# Mutating a helical minibinder against a DUF4296 protein

The target is a DUF4296 domain-containing protein from the Bacteroidota/Chlorobiota group, and its sequence here may cover just one domain. The binding site spans a sheet of strands and the neighbouring helices and loops. The binder has 65 residues in three helices.

Target sequence: MQKLFYIGILFLFLWGCSPRFKSGKNEERIWTFTYVKSVDNQKDRLKKYLEKNWFVMDSIAVKQKLIAQYELYENQSTDSLAKWDYIVAVEYFNTKGYEGIADKFEEIRKKHKTVKIEELGFKELGKVVGSETITKKTYSRKKS

Starting binder: MSELYEALMKAVNSVDDSEESKKFMYKVLRKIFRALERMKKSGGKSSKEVREIITKLHFLMMALQ

Computed backbone of the complex, before any changes:
Amino acid sequence: MQKLFYIGILFLFLWGCSPRFKSGKNEERIWTFTYVKSVDNQKDRLKKYLEKNWFVMDSIAVKQKLIAQYELYENQSTDSLAKWDYIVAVEYFNTKGYEGIADKFEEIRKKHKTVKIEELGFKELGKVVGSETITKKTYSRKKS
Amino acid sequence: MSELYEALMKAVNSVDDSEESKKFMYKVLRKIFRALERMKKSGGKSSKEVREIITKLHFLMMALQ
């Protein structure tokens, strides 16, 4: 009984000395949005290419804790003048972005065997039409 | 610095589809990435601007693989 009480008091003193916080969850993170447009209206083939190649490498990067997550956004517009078909989004853990992980991601890239979609590589299926670095601001709190 | 990214994006989009040309452009992008790292270390320029371009280059390199 007294040993547990003494240990409990020591624990409280340690808590009192640093009651603050772990800032990791509240640390600002950057995202990159990479805008891609399909070549010759090959949206479905481009999506398959991203899934078999870019997202395979991104999933490895998530497992290695190099990036926090990746997402795909699809443009629902049927406008033939739409400037992009997909956004490839990546969340980094901090503001260093790709620089902080570049050497490790290069190893992932070197090991990846490119999967062609119906004998087509990325440049036959799509092109990069823009990129933005952003900070995500969340204003809603949703319960599932 | 946004002019640099736009120029590199256009170059990547213009490279022909041969494996030789894609590998060459990939090596060029890696050299530019390393030069940007050195520029950041030598100071004077905001590291934020350099980091943004380095981060955008990531998917240009992915597009050449």

Every structure and outcome below is a computational prediction, and none comes from an assay. Each mutant is built on the current lead, initially the starting binder, and compared with it. Mutations always refer to the binder.

## Helix 3 and its flanking contacts

Q: What happens with R51K and T55I?

A: Binder Arg51 touches target Lys96 and forms a salt bridge with Glu99, while Thr55 meets Thr32, Tyr92 and Tyr98, hydrogen-bonding to the Tyr98 backbone. The predicted effect is negative. Lys51 bonds to target Thr95 instead, and Ile55 lies against Lys96, Gly97 and Thr133. Isoleucine lacks threonine's hydroxyl, and the lost polar links probably outweigh their replacements.

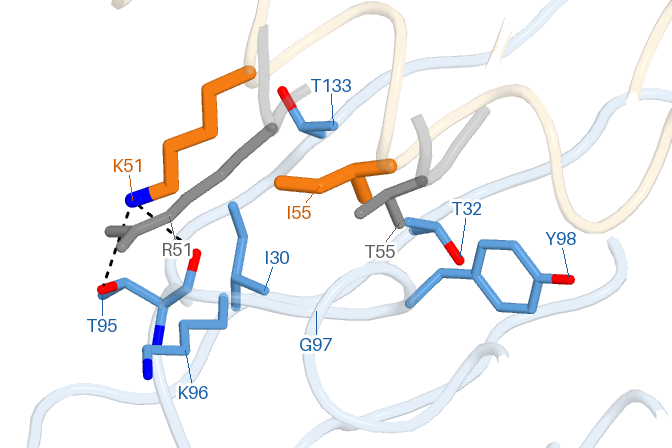
T55I and R51K near target Thr95, Lys96 and Tyr98, with old side chains gray, new ones orange and target residues blue. Each close-up shows one of several predicted models, with close polar atoms joined by dashes; a bond that most other predictions lack is treated as absent in the text.

Q: How does a mutant with Y5R, M9Q and K40E fare?

A: Tyr5 rests on target Ser131, Met9 covers Val128 and Val129, and Lys40 pairs with Glu99. Together the mutations have a strongly negative predicted effect, and the binder cannot be placed reliably. Polar glutamine may suit the valines poorly, but no single cause can be established.

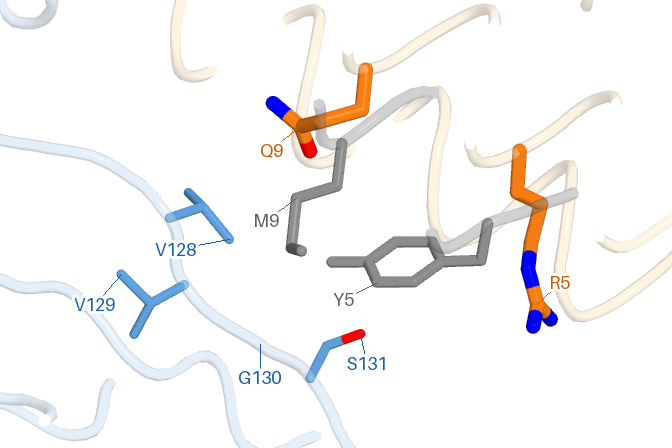
M9Q and Y5R beside target Val128, Val129 and Ser131.

Q: What follows from K56M, H58F and Q65R?

A: Lys56 runs along target Ser131, Glu132 and Thr133. His58 touches Tyr98 and Phe105 and hydrogen-bonds to Arg109, while Gln65 meets Met57 and bonds to the Arg109 backbone. The predicted effect is sharply negative, with no dependable binding arrangement. Phenylalanine cannot make histidine's side-chain hydrogen bonds, which may contribute.

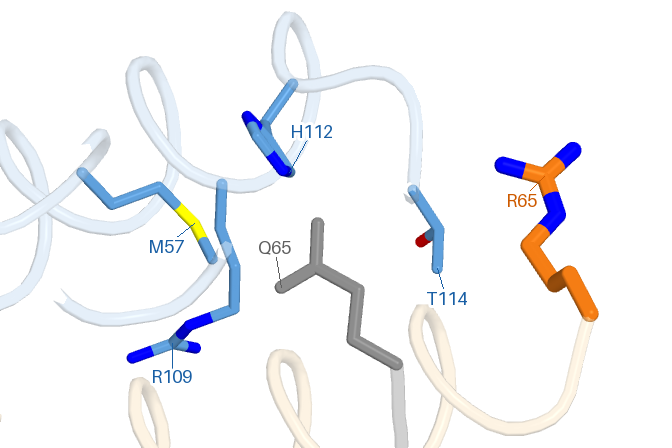
Q65R, overlaid on the earlier design's pose, near target Met57, Arg109 and His112.

Q: Where do D17L, R30M and I54V lead?

A: Asp17 sits close to the similarly charged target Glu124, Arg30 forms a salt bridge with Glu106, and Ile54 touches Glu99. This set has a negative predicted effect. Leu17 rests against Lys123 and Glu124, Val54 still reaches Glu99, and Met30 only grazes Glu106. Losing the salt bridge plausibly costs more than relieving the repulsion gains.

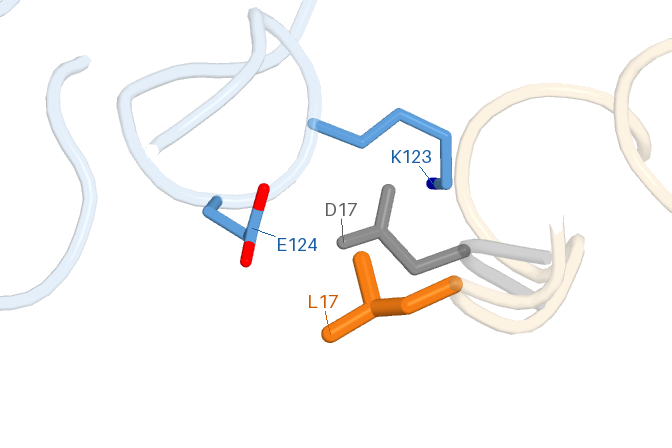
D17L beside target Lys123 and Glu124.

Q: What comes of F33I, H58M and L60N?

A: Phe33 contacts target Ala102, His58 lies against Tyr98 and Phe105 while bonding to Arg109, and Leu60 covers Val128. The prediction is strongly negative and gives no trustworthy placement. As in the earlier His58 mutant, a polar ring is lost, and asparagine may also be a poor partner for valine.

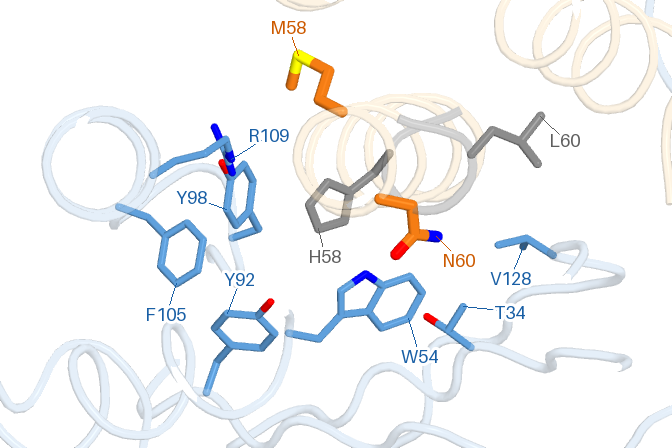
H58M and L60N with target Tyr98, Phe105, Arg109 and Val128.

## Around target Trp54 and Phe122

Q: What do M9L, R34K and A63E do together?

A: Met9 spans target Val128 and Val129, Arg34 pairs with Asp103, and Ala63 sits against Phe122. Their replacement has a large negative predicted effect. Leu9 keeps only Val128, Lys34 hardly reaches Asp103, and Glu63 meets Phe122 and Val128. A charge on that nonpolar patch is a likely penalty, alongside the lost salt bridge.

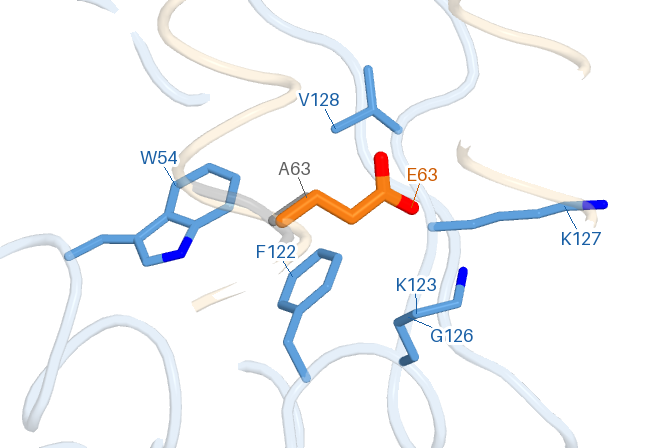
A63E near target Trp54, Phe122 and Val128.

Q: How do F33I, K40R and M62I compare with the current lead?

A: Phe33 touches target Ala102, and Lys40 pairs with Glu99. Met62 nestles among Trp54, Met57, Phe105 and Arg109, its backbone bonding to Trp54. The predicted effect is neutral, so the lead stays. Arg40 preserves the salt bridge, Ile33 just brushes Tyr98, and Ile62 retains only Trp54 and Phe105. A new hydrogen bond from binder His58 to target Tyr92 may offset the losses.

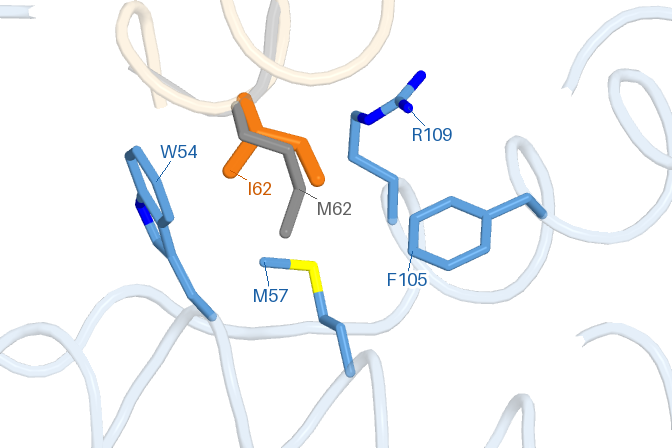
M62I among target Trp54, Met57, Phe105 and Arg109.

Q: What is the result of R51A, A63L and Q65I?

A: Arg51 engages target Lys96 and Glu99, Ala63 touches Phe122, and Gln65 meets Met57 and Arg109. Here the predicted effect is strongly negative. Ala51 makes no lasting contact, Leu63 reaches Trp54, Phe122 and Val128, and Ile65 keeps Met57 and Arg109 while its backbone bonds to Tyr49. Binder Leu60 loses Val128, suggesting that bulk at position 63 crowds its neighbours, though losing Arg51 may matter too.

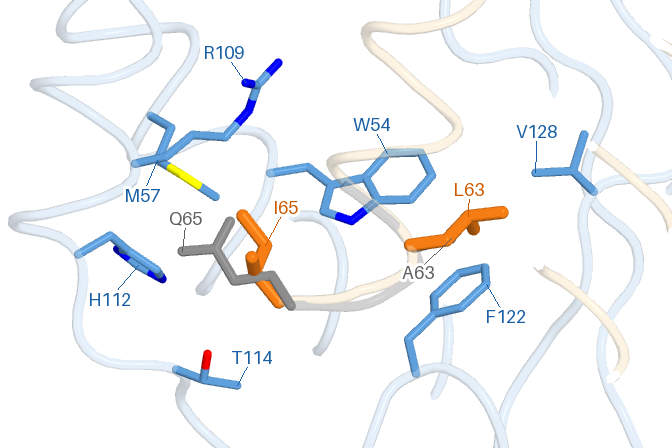
Q65I and A63L near target Trp54, Met57, Arg109 and Phe122.

Q: What about S14Y with F59T?

A: Ser14 only skims target Lys123, whereas Phe59 lies against Thr34, Trp54, Val88 and Val90. The pair's predicted effect is negative. Tyr14 remains peripheral, and Thr59 holds only Thr34, now with a hydrogen bond. Nonpolar contact is given up with little added elsewhere, which may explain the decline.

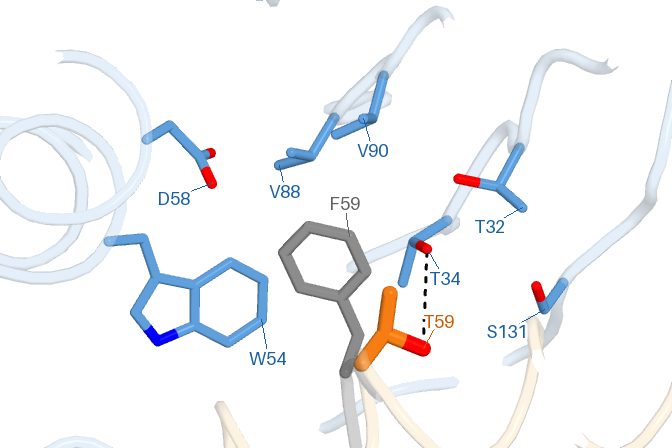
F59T with target Thr34, Trp54, Val88 and Val90.

## Helix 2 and the neighbouring faces

Q: How does the binder respond to F33R and M61F?

A: Phe33 rests on target Ala102, and Met61 on Tyr98. The predicted effect is positive, and both mutations enter the current lead. Arg33 keeps Ala102 and adds salt bridges to Asp103 and Glu106, while Phe61 touches Tyr98 and Arg109. Binder His58 also gains a hydrogen bond to target Asp58. A positive charge seems well matched to this acidic helix, although the ring at position 61 may share the credit.

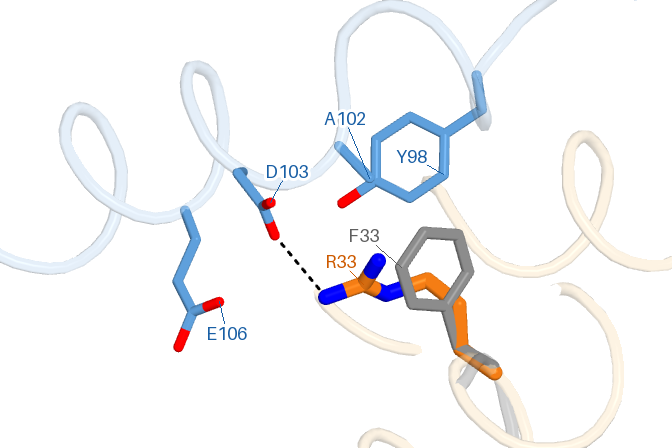
F33R near target Ala102, Asp103 and Glu106, with the old binder overlaid on the new pose.

Q: What happens when Y26S is paired with L36F?

A: Tyr26 lies against target Arg109 and hydrogen-bonds to it, while Leu36 has no persistent target contact. A strongly negative effect is predicted, with the binder's position left uncertain. Serine is probably too short to replace tyrosine, and Phe36 could disturb the binder's own packing.

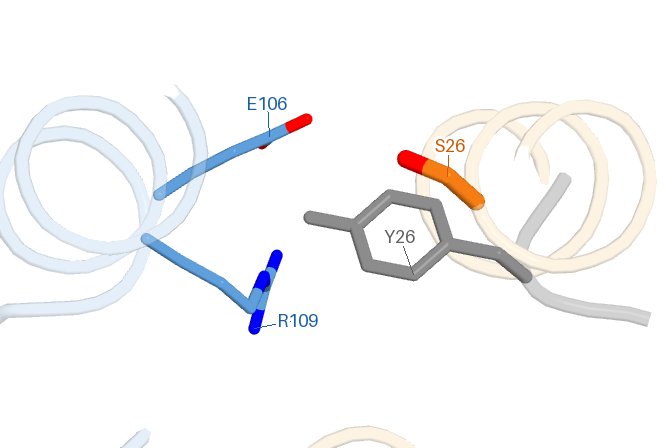
Y26S beside target Glu106 and Arg109.

Q: How do K56Q, F59Y and Q65M turn out?

A: Lys56 follows target Ser131 through Thr133, Phe59 contacts Thr34, Trp54, Val88 and Val90, and Gln65 bonds to the backbones of Arg109 and His112. The prediction is essentially unchanged, and the lead is retained. Gln56 keeps only Ser131, Tyr59 preserves the ring's contacts and bonds to Asp58, and Met65 touches Met57, Arg109 and His112, its backbone bonding to Thr114. Gains and losses may cancel.

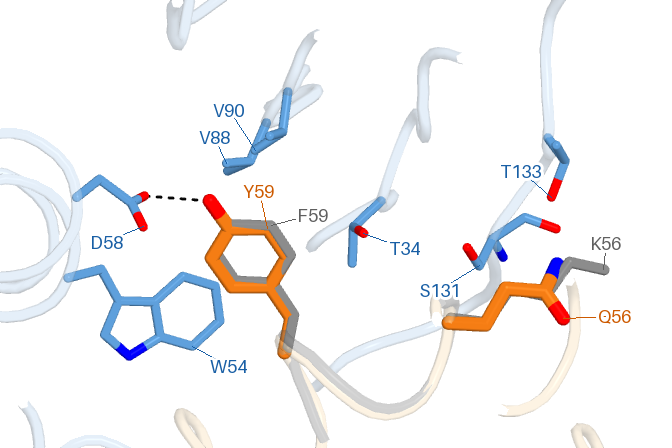
F59Y and K56Q near target Trp54, Asp58, Val90 and Ser131.

Q: What is the effect of M9L, V28R and L36Q?

A: Met9 covers target Val128 and Val129, while neither Val28 nor Leu36 touches the target consistently. The predicted effect is heavily negative, and no reliable complex emerges. Polar replacements for those two nonpolar residues might weaken the helical bundle, and Leu9 may also fit less well.

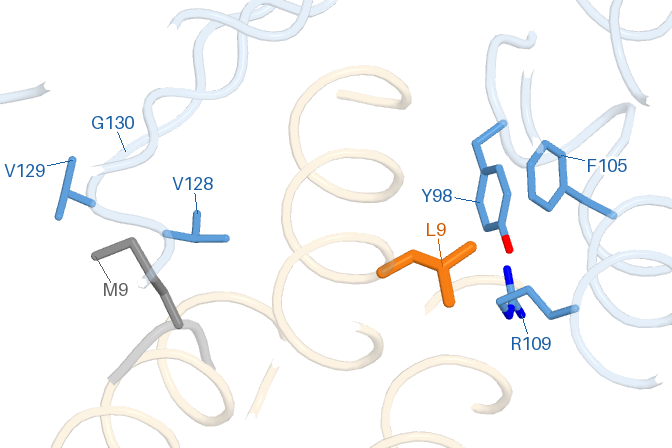
M9L, overlaid on the earlier design's pose, near target Val128 and Val129.

## The end of helix 3 and the rim of the site

Q: What do K40E, F59P and M62Y produce?

A: Lys40 pairs with target Glu99, Phe59 contacts Thr34, Trp54, Val88 and Val90, and Met62 meets Trp54, Met57, Phe105 and Arg109. This combination has a positive predicted effect and becomes the current lead.

The binder shifts its position. Tyr62 lies against Trp54, Met57, Asp58 and Arg109 and hydrogen-bonds to Asp58, Pro59 keeps only Thr34 and Trp54, and Glu40 faces the like charge of Glu99. Tyrosine's new bond and the altered seating may outweigh the losses. Proline usually strains a helix, and the contacts do not show whether it helps.

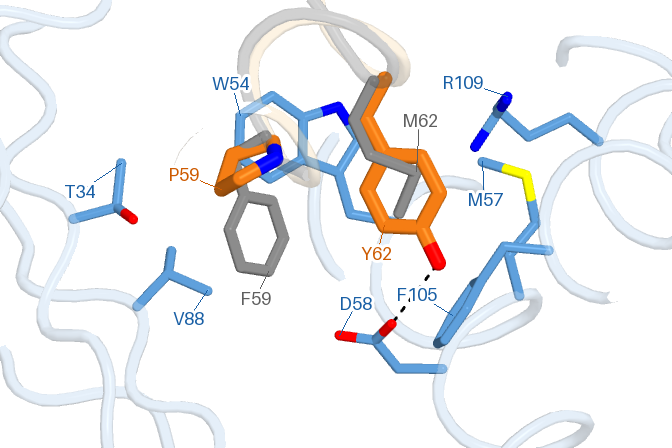
M62Y and F59P with target Thr34, Trp54, Met57, Asp58 and Arg109.

Q: How does a mutant carrying M9G, V12A and Y26W do?

A: Met9 rests on target Val128 and Val129, Val12 lightly touches Lys123, and Tyr26 bonds to Arg109. Its predicted effect is strongly negative. Gly9 and Ala12 have no stable target contact, and Trp26 turns to Glu106 and Lys110. Uncovering the valines and losing the Arg109 bond are both plausible costs, and glycine tends to destabilize helices.

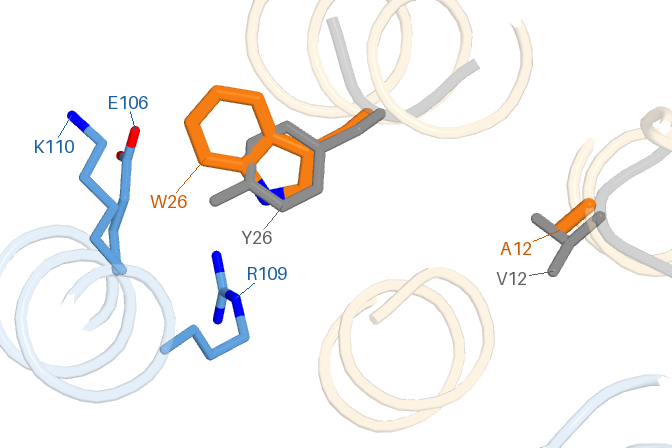
Y26W and V12A, with target Glu106, Arg109 and Lys110.

Q: What do K56R and Y62W bring?

A: Lys56 touches target Ser131 and Glu132, and Tyr62 bonds to Asp58 beside Trp54, Met57 and Arg109. The predicted effect comes out negative. Arg56 hydrogen-bonds to Ser131, and Trp62 keeps tyrosine's partners and adds Phe105. However, binder Tyr26 loses its bond to target Arg109, and Phe61 its contact with that residue, so the larger ring may disturb its surroundings.

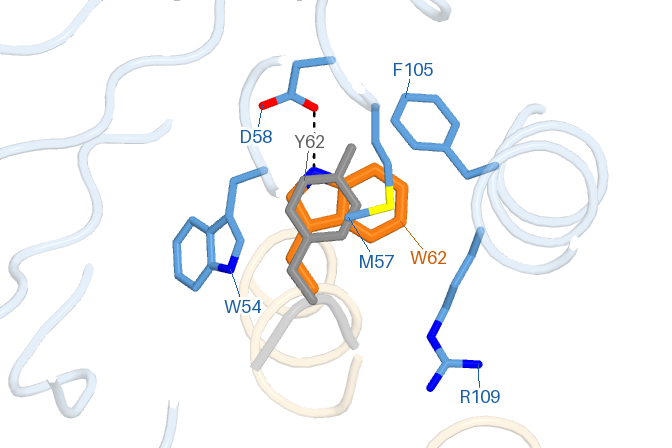
Y62W among target Trp54, Met57, Asp58, Phe105 and Arg109.

Q: And K56R with M25L?

A: Lys56 meets target Ser131 and Glu132, while Met25 has no regular target contact. With a neutral predicted effect, the lead stands. Leu25 also stays off the target, and Arg56 again bonds to Ser131. Arginine appears tolerated here, which points to Trp62 as the previous mutant's likelier liability.

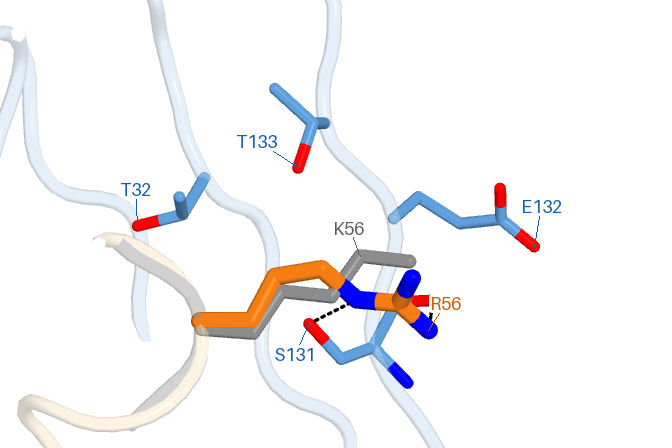
K56R near target Ser131, Glu132 and Thr133.

Q: What happens with D16P, E40R and K56R?

A: Asp16 grazes target Lys123, Glu40 lies near Glu99, and Lys56 touches Ser131 and Glu132. The predicted effect is negligible, and none is carried forward. Pro16 remains marginal, Arg56 bonds to Ser131, and Arg40 and binder Arg51 both form salt bridges with Glu99, while Thr55 loses its bond to the Lys96 backbone. Charge at position 40 seems to matter little.

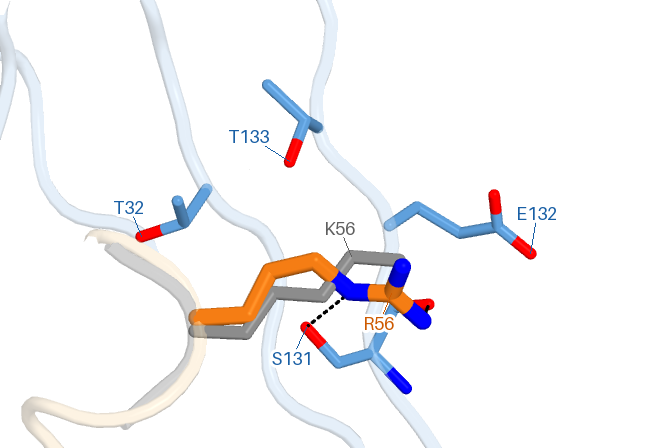
K56R alongside target Thr32, Ser131 and Glu132.

## The whole interface

The best design overall carries F33R, K40E, F59P, M61F and M62Y. It is predicted to be far better than the starting binder, with a confidently modelled interface.

Final binder: MSELYEALMKAVNSVDDSEESKKFMYKVLRKIRRALERMEKSGGKSSKEVREIITKLHPLFYALQ

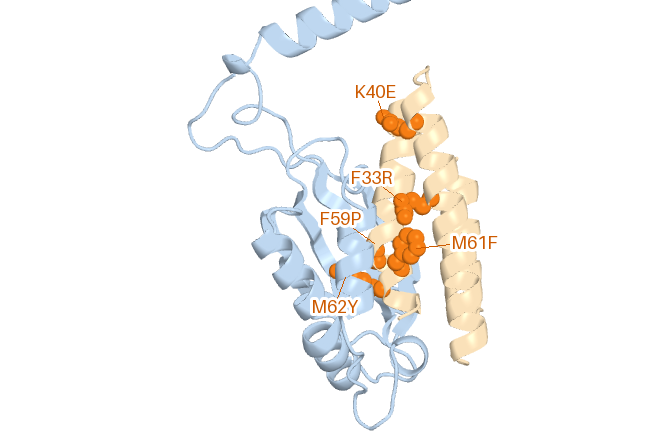
The final complex, with the target pale blue, the binder pale orange and side chains that differ from the start as orange spheres.

Since mutations come in groups, the preferences for single positions are inferences. The predictions favor arginines at binder positions 30, 33 and 34, facing target Asp103 and Glu106, and Tyr26 against Arg109. On helix 1, they favor methionine at position 9 over target Val128 and Val129.

Along helix 3, they favor Arg51 by target Lys96, polar Thr55 and His58 by Tyr98, nonpolar Leu60 on Val128, and small Ala63 against Phe122. Phe61 suits the space by Tyr98 and Arg109, while Tyr62 combines ring contact with a hydrogen bond to Asp58, in a design that also has Pro59. Positions 40 and 56 look more permissive.

The predictions disfavor mutants that remove the salt bridges to the acidic helix, replace Met9, Tyr26 or His58, enlarge Ala63, or put tryptophan at position 62. They also suggest caution with Val28 and Leu36, which may support the binder's fold without touching the target.